Binder mutations against SH3 domain-binding glutamic acid-rich-like protein

The target is SH3 domain-binding glutamic acid-rich-like protein.

Target sequence: MVIRVFIASSSGFVAIKKKQQDVVRFLEANKIEFEEVDITMSEEQRQWMYKNIPPEKKPAQGNPLPPQIFNGDRYCGDYDTFFESKESNTVFSFLGLKPRLAS

Starting minibinder: SRPERVMRRLFEVFTPEELIDIFERQLRKAYGDEELIREMLDAFRNAGPNAEEVFIHIFEQYVPVEKFFDVFTEEELERAREIRREALQ

Co-folded model of the target and the binder:
Amino acid sequence: MVIRVFIASSSGFVAIKKKQQDVVRFLEANKIEFEEVDITMSEEQRQWMYKNIPPEKKPAQGNPLPPQIFNGDRYCGDYDTFFESKESNTVFSFLGLKPRLAS
Amino acid sequence: SRPERVMRRLFEVFTPEELIDIFERQLRKAYGDEELIREMLDAFRNAGPNAEEVFIHIFEQYVPVEKFFDVFTEEELERAREIRREALQ
């Protein structure tokens, strides 16, 4: 399965841009294969993202904000949960990936 | 679109100052990121004659129109009664 990072490339908001960059740079630095899915260019992808976040993990008010992280179709989390996983050294578990091993 | 139509009607009933206050309540209920909230409010405040379009854009991307009325006061709901009824149909 491939990690997918949903982003909005035309966001005018610095707060969102910084979070998107932090996720992408982390995946690149750790050589984790991923795809960027740009919801600015596709309403279909935006609606897929909204539909595929588990209801209990969606904001009660407001739309889910990019970045949103999936492993294939499985929701991993938003920026806050990603950040927490880095701080607690559980990021591979957060992404649904095995710890590094010779494969 | 329905969100665009609703938002345009709200500019007919409320002053920009009133809408900014309502919008801030919604953003703070929807999101906890103070920097993001400030950026969104600044975009609205700094839009000048384009304020309506900025407001519509933010609501189409970030705030479901059906949730916007959750932060209205009773007086605000009464003023927007027809608009809210049409938005929820």

All structures and binding effects described here are computed, and none has been measured.

1. The first step is R84I, in helix 6 of the binder, where Arg84 has no steady contact with the target. The predicted call is that it does essentially nothing to binding. Ile84 makes no steady contact either, so the lost charge probably lies too far from the interface to matter. The starting design remains the template.

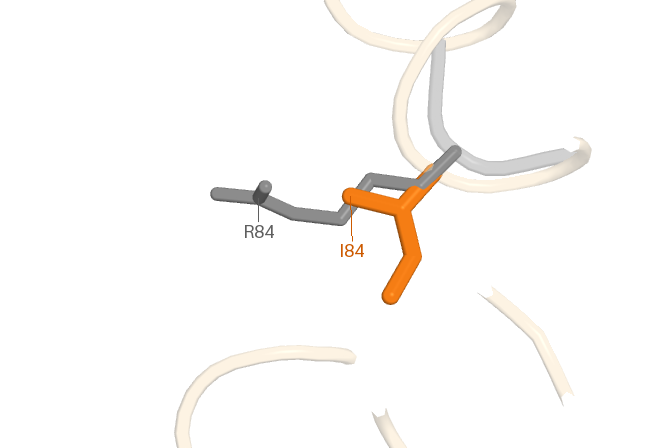
Close-up of R84I, with the old side chain in gray and the new one in orange; target residues, blue elsewhere, are too distant to be drawn. Here and below, any dashes link polar atoms that lie close in one sampled model; the text goes by what most predictions agree on, which may be fewer bonds.

2. Y31V replaces a binder loop tyrosine that rests against target Gly62 and Leu65 and hydrogen bonds to the backbone of target Asn63. The mutation gives a predicted affinity that is severely compromised. The variant cannot be placed reliably on the target. Valine is short and has no hydroxyl, so it likely supplies neither the packing nor the hydrogen bond.

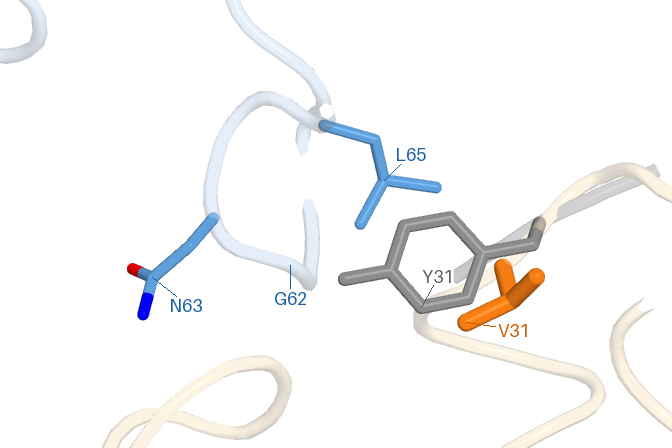
Y31V with target Gly62, Asn63 and Leu65.

3. I20V and F44M change binder Ile20 in helix 2 and Phe44 in helix 3, neither in steady contact with the target. The modelled interaction gains a great deal of strength, and the variant becomes the template. Neither new residue engages the target, though binder Pro64 now meets target Gln61. The contacts explain little here. The helices may settle differently against each other, and neither mutation can be credited alone.

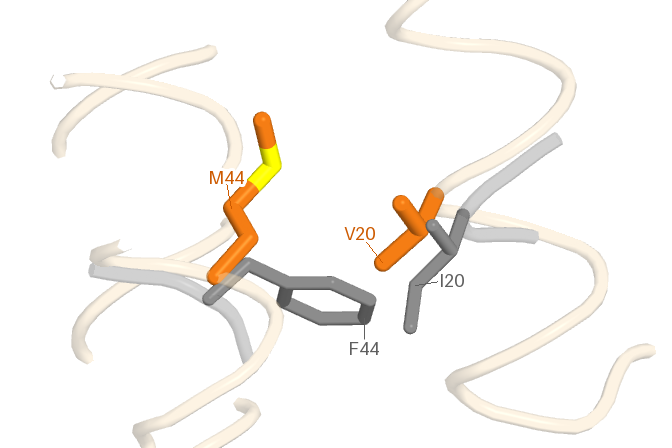
I20V and F44M, with no target residue near enough to draw.

4. This step pairs A30H with E39M. Binder Ala30 touches target Gln61, while binder Glu39 lies against target Phe13 and Val14 and hydrogen bonds to the backbone of Val14 and Ala15. The pair is predicted to reduce binding sharply. No dependable bound arrangement emerges. Methionine lacks the carboxylate that can accept hydrogen bonds from backbone amides at the start of a target helix, which is a plausible cause, although the larger His30 may contribute.

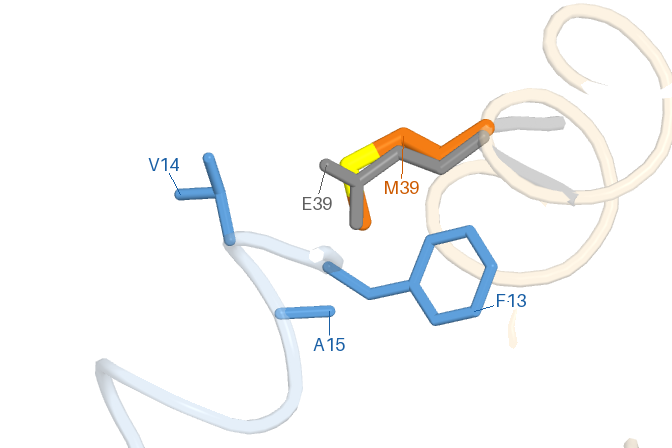
E39M laid onto the earlier design's pose, with target Phe13, Val14 and Ala15.

5. A30I and E39D alter the same binder residues, Ala30 beside target Gln61 and Glu39 beside target Phe13, Val14 and Ala15. Together they give a computed affinity that is badly compromised. The binder's position is again uncertain. Aspartate keeps the charge, so its shorter reach, the branched bulk of Ile30, or both could be responsible.

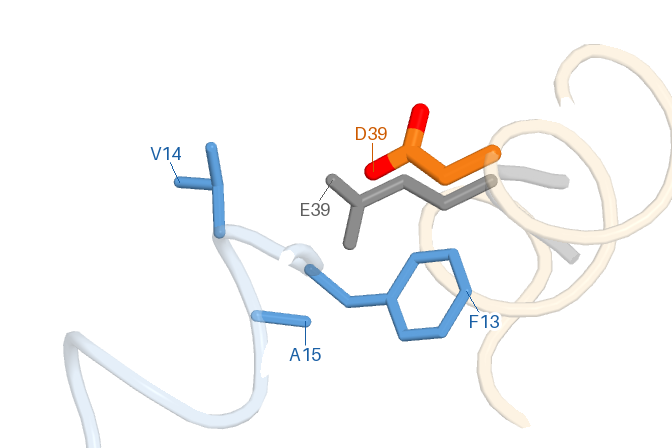
E39D with target Phe13, Val14 and Ala15.

6. Q26F changes binder Gln26 in helix 2, which hydrogen bonds to the backbone of target Gln61. The predicted interaction gains strength over the template, and the mutation is carried forward. Phe26 only grazes target Gln61 and Gly62. Binder Tyr62 loses its backbone hydrogen bond with target Asn63, and binder Pro64 and Lys67 stop packing against target Gln61. These contacts do not account for the gain.

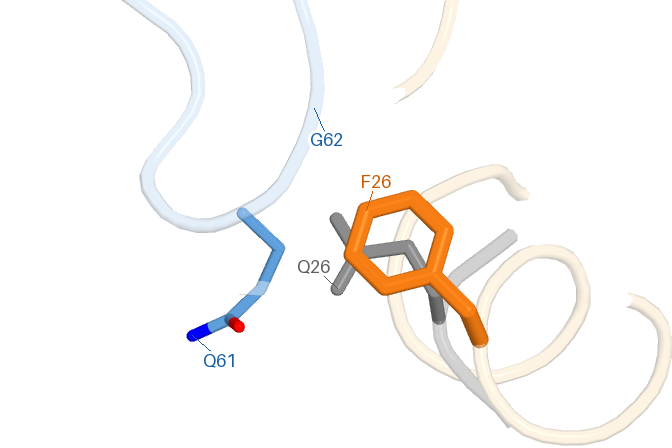
Q26F with target Gln61 and Gly62.

7. Next come L36E and P64I. Binder Leu36 sits among target Phe13, Ala15, Ile16 and Leu65, and binder Pro64 lies against target Gly62 and Asn63. The predicted call is a large reduction in binding. The complex is too uncertain for contacts to be read. Putting a charge into that hydrophobic patch is probably costly, but its effect cannot be separated from the loss of the proline.

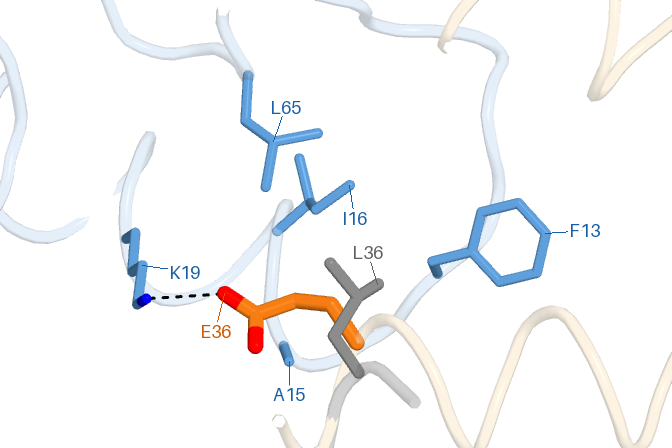
L36E with target Phe13, Ala15, Ile16, Lys19 and Leu65.

8. P64G changes only the binder's loop proline, which contacts target Gly62 and Asn63. Expected affinity is heavily compromised. Gly64 just brushes target Asn63, and binder Tyr31 loses its packing against target Gly62. New contacts from binder Phe26 to target Gln61 and Gly62, and a backbone hydrogen bond from binder Glu60 to target Asn63, do not compensate. The proline ring likely provides both a packing surface and a stiff loop.

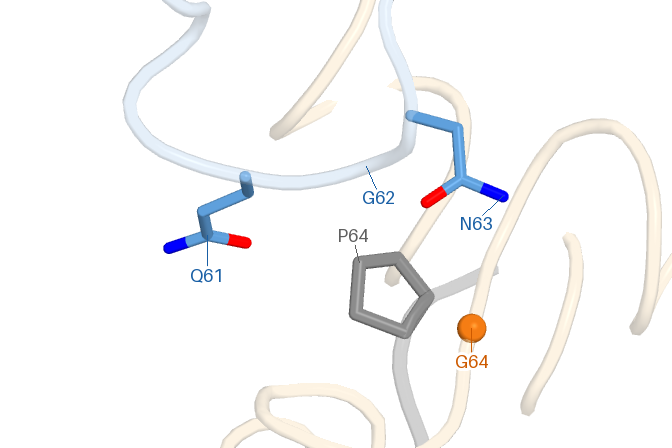
P64G with target Gln61, Gly62 and Asn63.

9. E35F replaces binder Glu35 in helix 3, which touches target Ala15 and forms a salt bridge with target Lys18. The modelled interaction loses much of its strength against the template. Phe35 lies against target Val14 and Ala15, and binder Pro64 and Lys67 pick up contacts with target Gln61 and Ala60, respectively. The charge pairing is apparently worth more than the added hydrophobic contact.

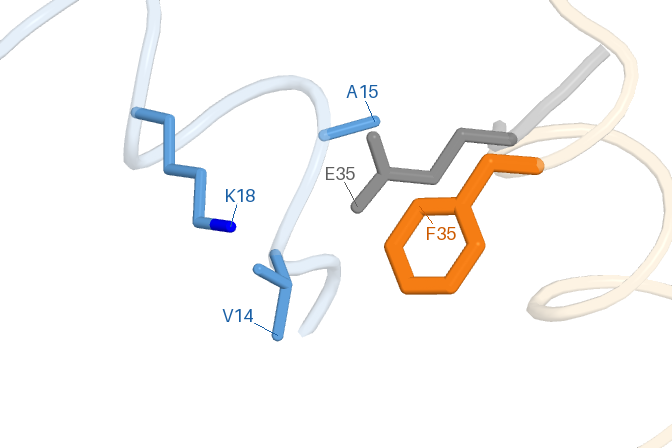
E35F with target Val14, Ala15 and Lys18.

10. E39S shortens binder Glu39, which leans on target Phe13 and Val14 and bonds to the backbone of Val14 and Ala15. It is predicted to reduce binding greatly. Ser39 retains only the Phe13 contact, and the salt bridge from binder Glu35 to target Lys18 also disappears. Serine can form hydrogen bonds but is probably too short to make these.

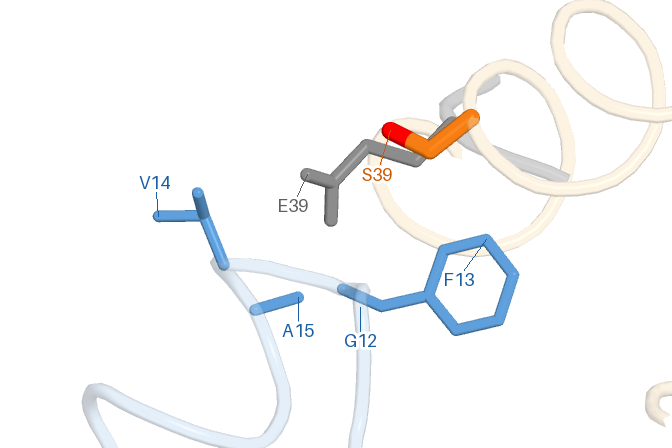
E39S with target Gly12, Phe13, Val14 and Ala15.

11. Y62H changes binder Tyr62 in helix 4, which nestles against target Phe13, Ile16 and Leu65. The mutation gives a predicted affinity that is far lower. His62 loses all of that packing and makes a backbone-to-backbone hydrogen bond with target Asn63, while binder Phe26 and Pro64 gain contacts around target Gln61. A smaller, more polar ring seems a poor cover for the hydrophobic patch.

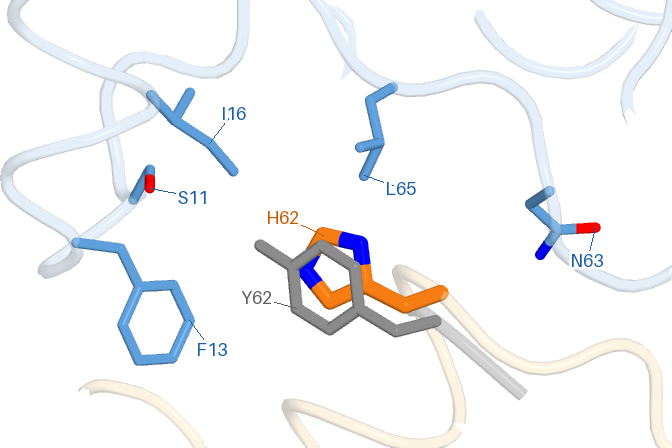
Y62H with target Ser11, Phe13, Ile16, Asn63 and Leu65.

12. E39D, now on its own, removes one methylene from the binder glutamate that holds the backbone of target Val14 and Ala15. The computed interaction loses strength against the template. Asp39 still touches target Phe13 but gives up the hydrogen bonds and the Val14 packing. The loss is milder than with serine, suggesting that the charge has some value but needs glutamate's length to work fully.

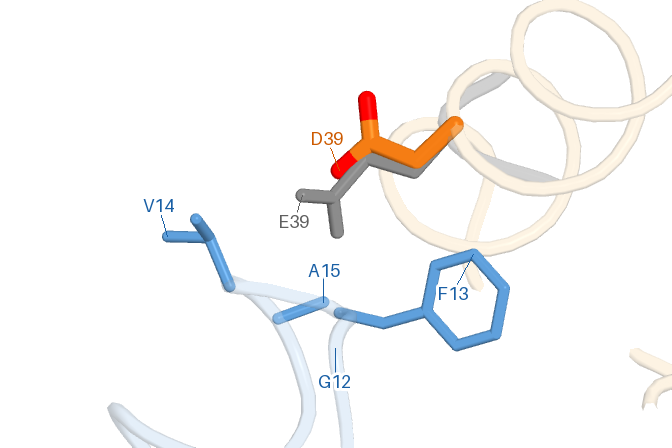
E39D with target Gly12, Phe13, Val14 and Ala15.

13. P64L puts a larger hydrophobic residue in place of binder Pro64, next to target Gly62 and Asn63. The predicted call is much weaker binding. Leu64 contacts target Gln61 and Gly62 but leaves Asn63, and binder Phe26 and Lys67 also settle against target Gln61. Since glycine and leucine both fare poorly, proline's shape and backbone restraint probably matter more than bulk.

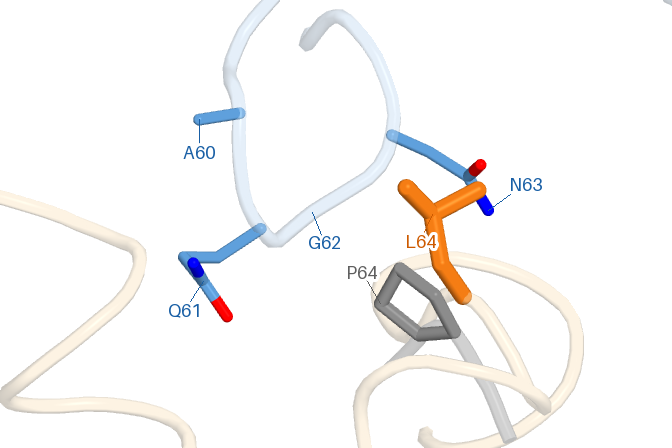
P64L with target Ala60, Gln61, Gly62 and Asn63.

14. Q61F changes the binder's own Gln61, in helix 4, whose only contact in the template is a hydrogen bond from its backbone to target Asn63. Predicted affinity is improved, and the variant becomes the template. Phe61 keeps that bond and packs against target Thr40 and Arg46, while binder Glu60 gains a salt bridge and a backbone hydrogen bond to Arg46. Aromatic rings sit well against arginine, so the gain likely comes from extending the interface onto this surface.

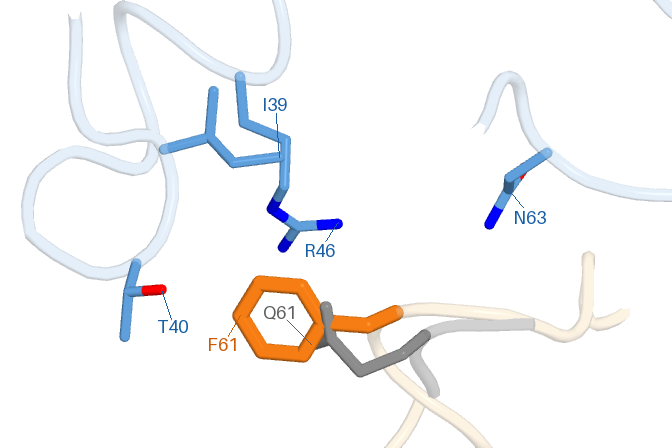
Q61F with target Ile39, Thr40, Arg46 and Asn63.

15. D33L and V63A affect two binder loops, where Asp33 forms a salt bridge with target Lys19 and Val63 lightly touches target Asn63. The modelled interaction loses strength against the template. Leu33 only skims target Ala15 and Lys19, Ala63 remains marginal, and binder Lys67 regains contact with target Gln61. The missing salt bridge is the likelier cause, though this step does not isolate it.

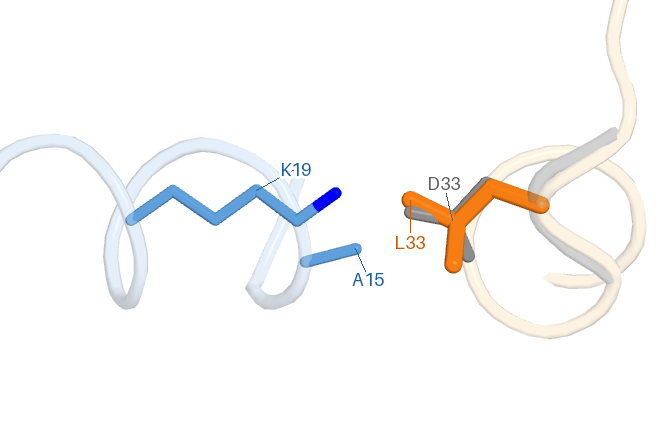
D33L with target Ala15 and Lys19.

16. This step combines A30M, at the binder alanine facing target Gln61, with E39D, at the binder glutamate bonded to the backbone of target Val14 and Ala15. The pair is predicted to reduce binding steeply. No trustworthy placement results. E39D alone did less harm on the previous template, which hints that a large residue at binder position 30 adds to the damage.

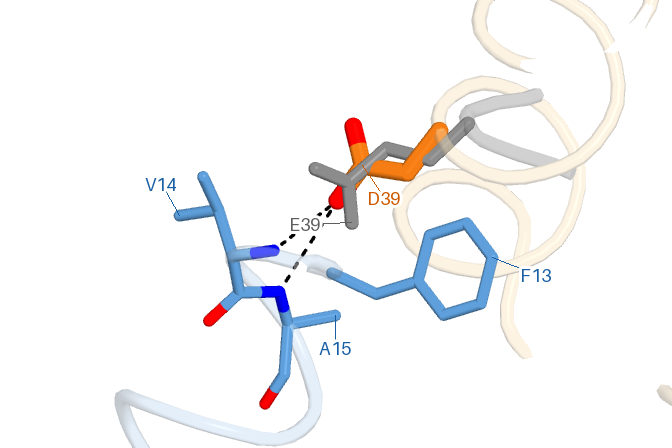
E39D with target Phe13, Val14 and Ala15.

17. E60R and Y62Q both fall in binder helix 4. Glu60 pairs with target Arg46 but lies near the like charge of target Glu43, and Tyr62 covers target Phe13, Ile16 and Leu65. The mutations give an expected affinity that is severely compromised, so the template stays. Arg60 keeps the backbone hydrogen bond to Arg46 and bridges to Glu43, but now faces the like charge of Arg46. Gln62 gains a backbone hydrogen bond with target Asn63 and packs only against Leu65. With one charge pairing traded for another, the lost aromatic packing is the more probable cause, as step 11 also suggests.

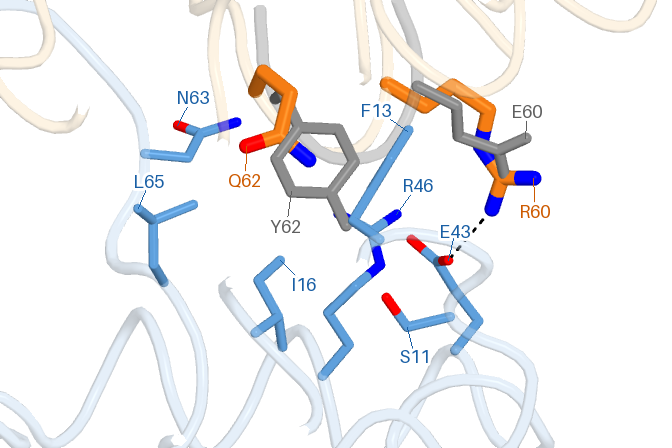
Y62Q and E60R with target Ser11, Phe13, Ile16, Glu43, Arg46, Asn63 and Leu65.

The best design carries I20V, Q26F, F44M and Q61F. It is predicted to bind far better than the starting design, and its interface is modelled with confidence.

Final sequence: SRPERVMRRLFEVFTPEELVDIFERFLRKAYGDEELIREMLDAMRNAGPNAEEVFIHIFEFYVPVEKFFDVFTEEELERAREIRREALQ

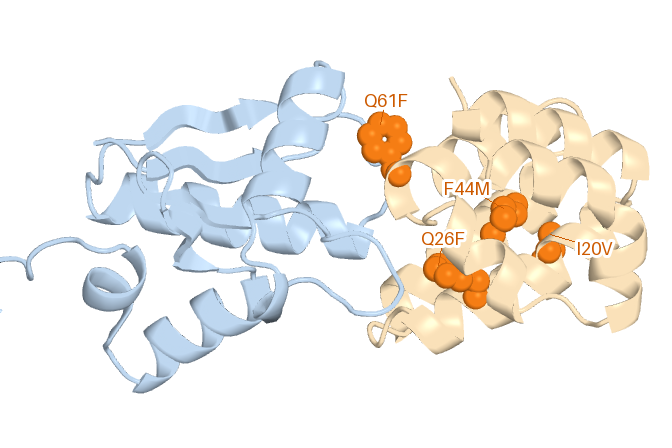
The whole final complex, with the target in pale blue, the binder in pale orange and the side chains that differ from the start as orange spheres.

The predictions favor a binder that covers the hydrophobic patch of target Phe13, Ile16 and Leu65. Binder Tyr62 supplies a large aromatic ring and Leu36 an aliphatic side chain, with Met40 and Ile58 also meeting target Phe13. Along the target loop from Gln61 to Asn63, they favor binder Tyr31 for its reach and hydrogen bond, a rigid Pro64, and possibly a small residue at position 30, which was never changed alone.

Around the patch, the favored polar residues are specific. Binder position 39 calls for a full-length glutamate to reach the backbone of target Val14 and Ala15, and acids at position 35 and probably 33 suit target Lys18 and Lys19. Phenylalanine is favored at binder position 61, against target Thr40 and Arg46. Binder Phe26 and the pair of Val20 and Met44 also help, for reasons the contacts leave open.

The predictions argue against shortening binder Glu39 or Tyr31, replacing Pro64, putting smaller polar or charged residues on the hydrophobic patch, and exchanging salt bridges for hydrophobic side chains. Several such variants gain contacts elsewhere and are still predicted to bind more weakly.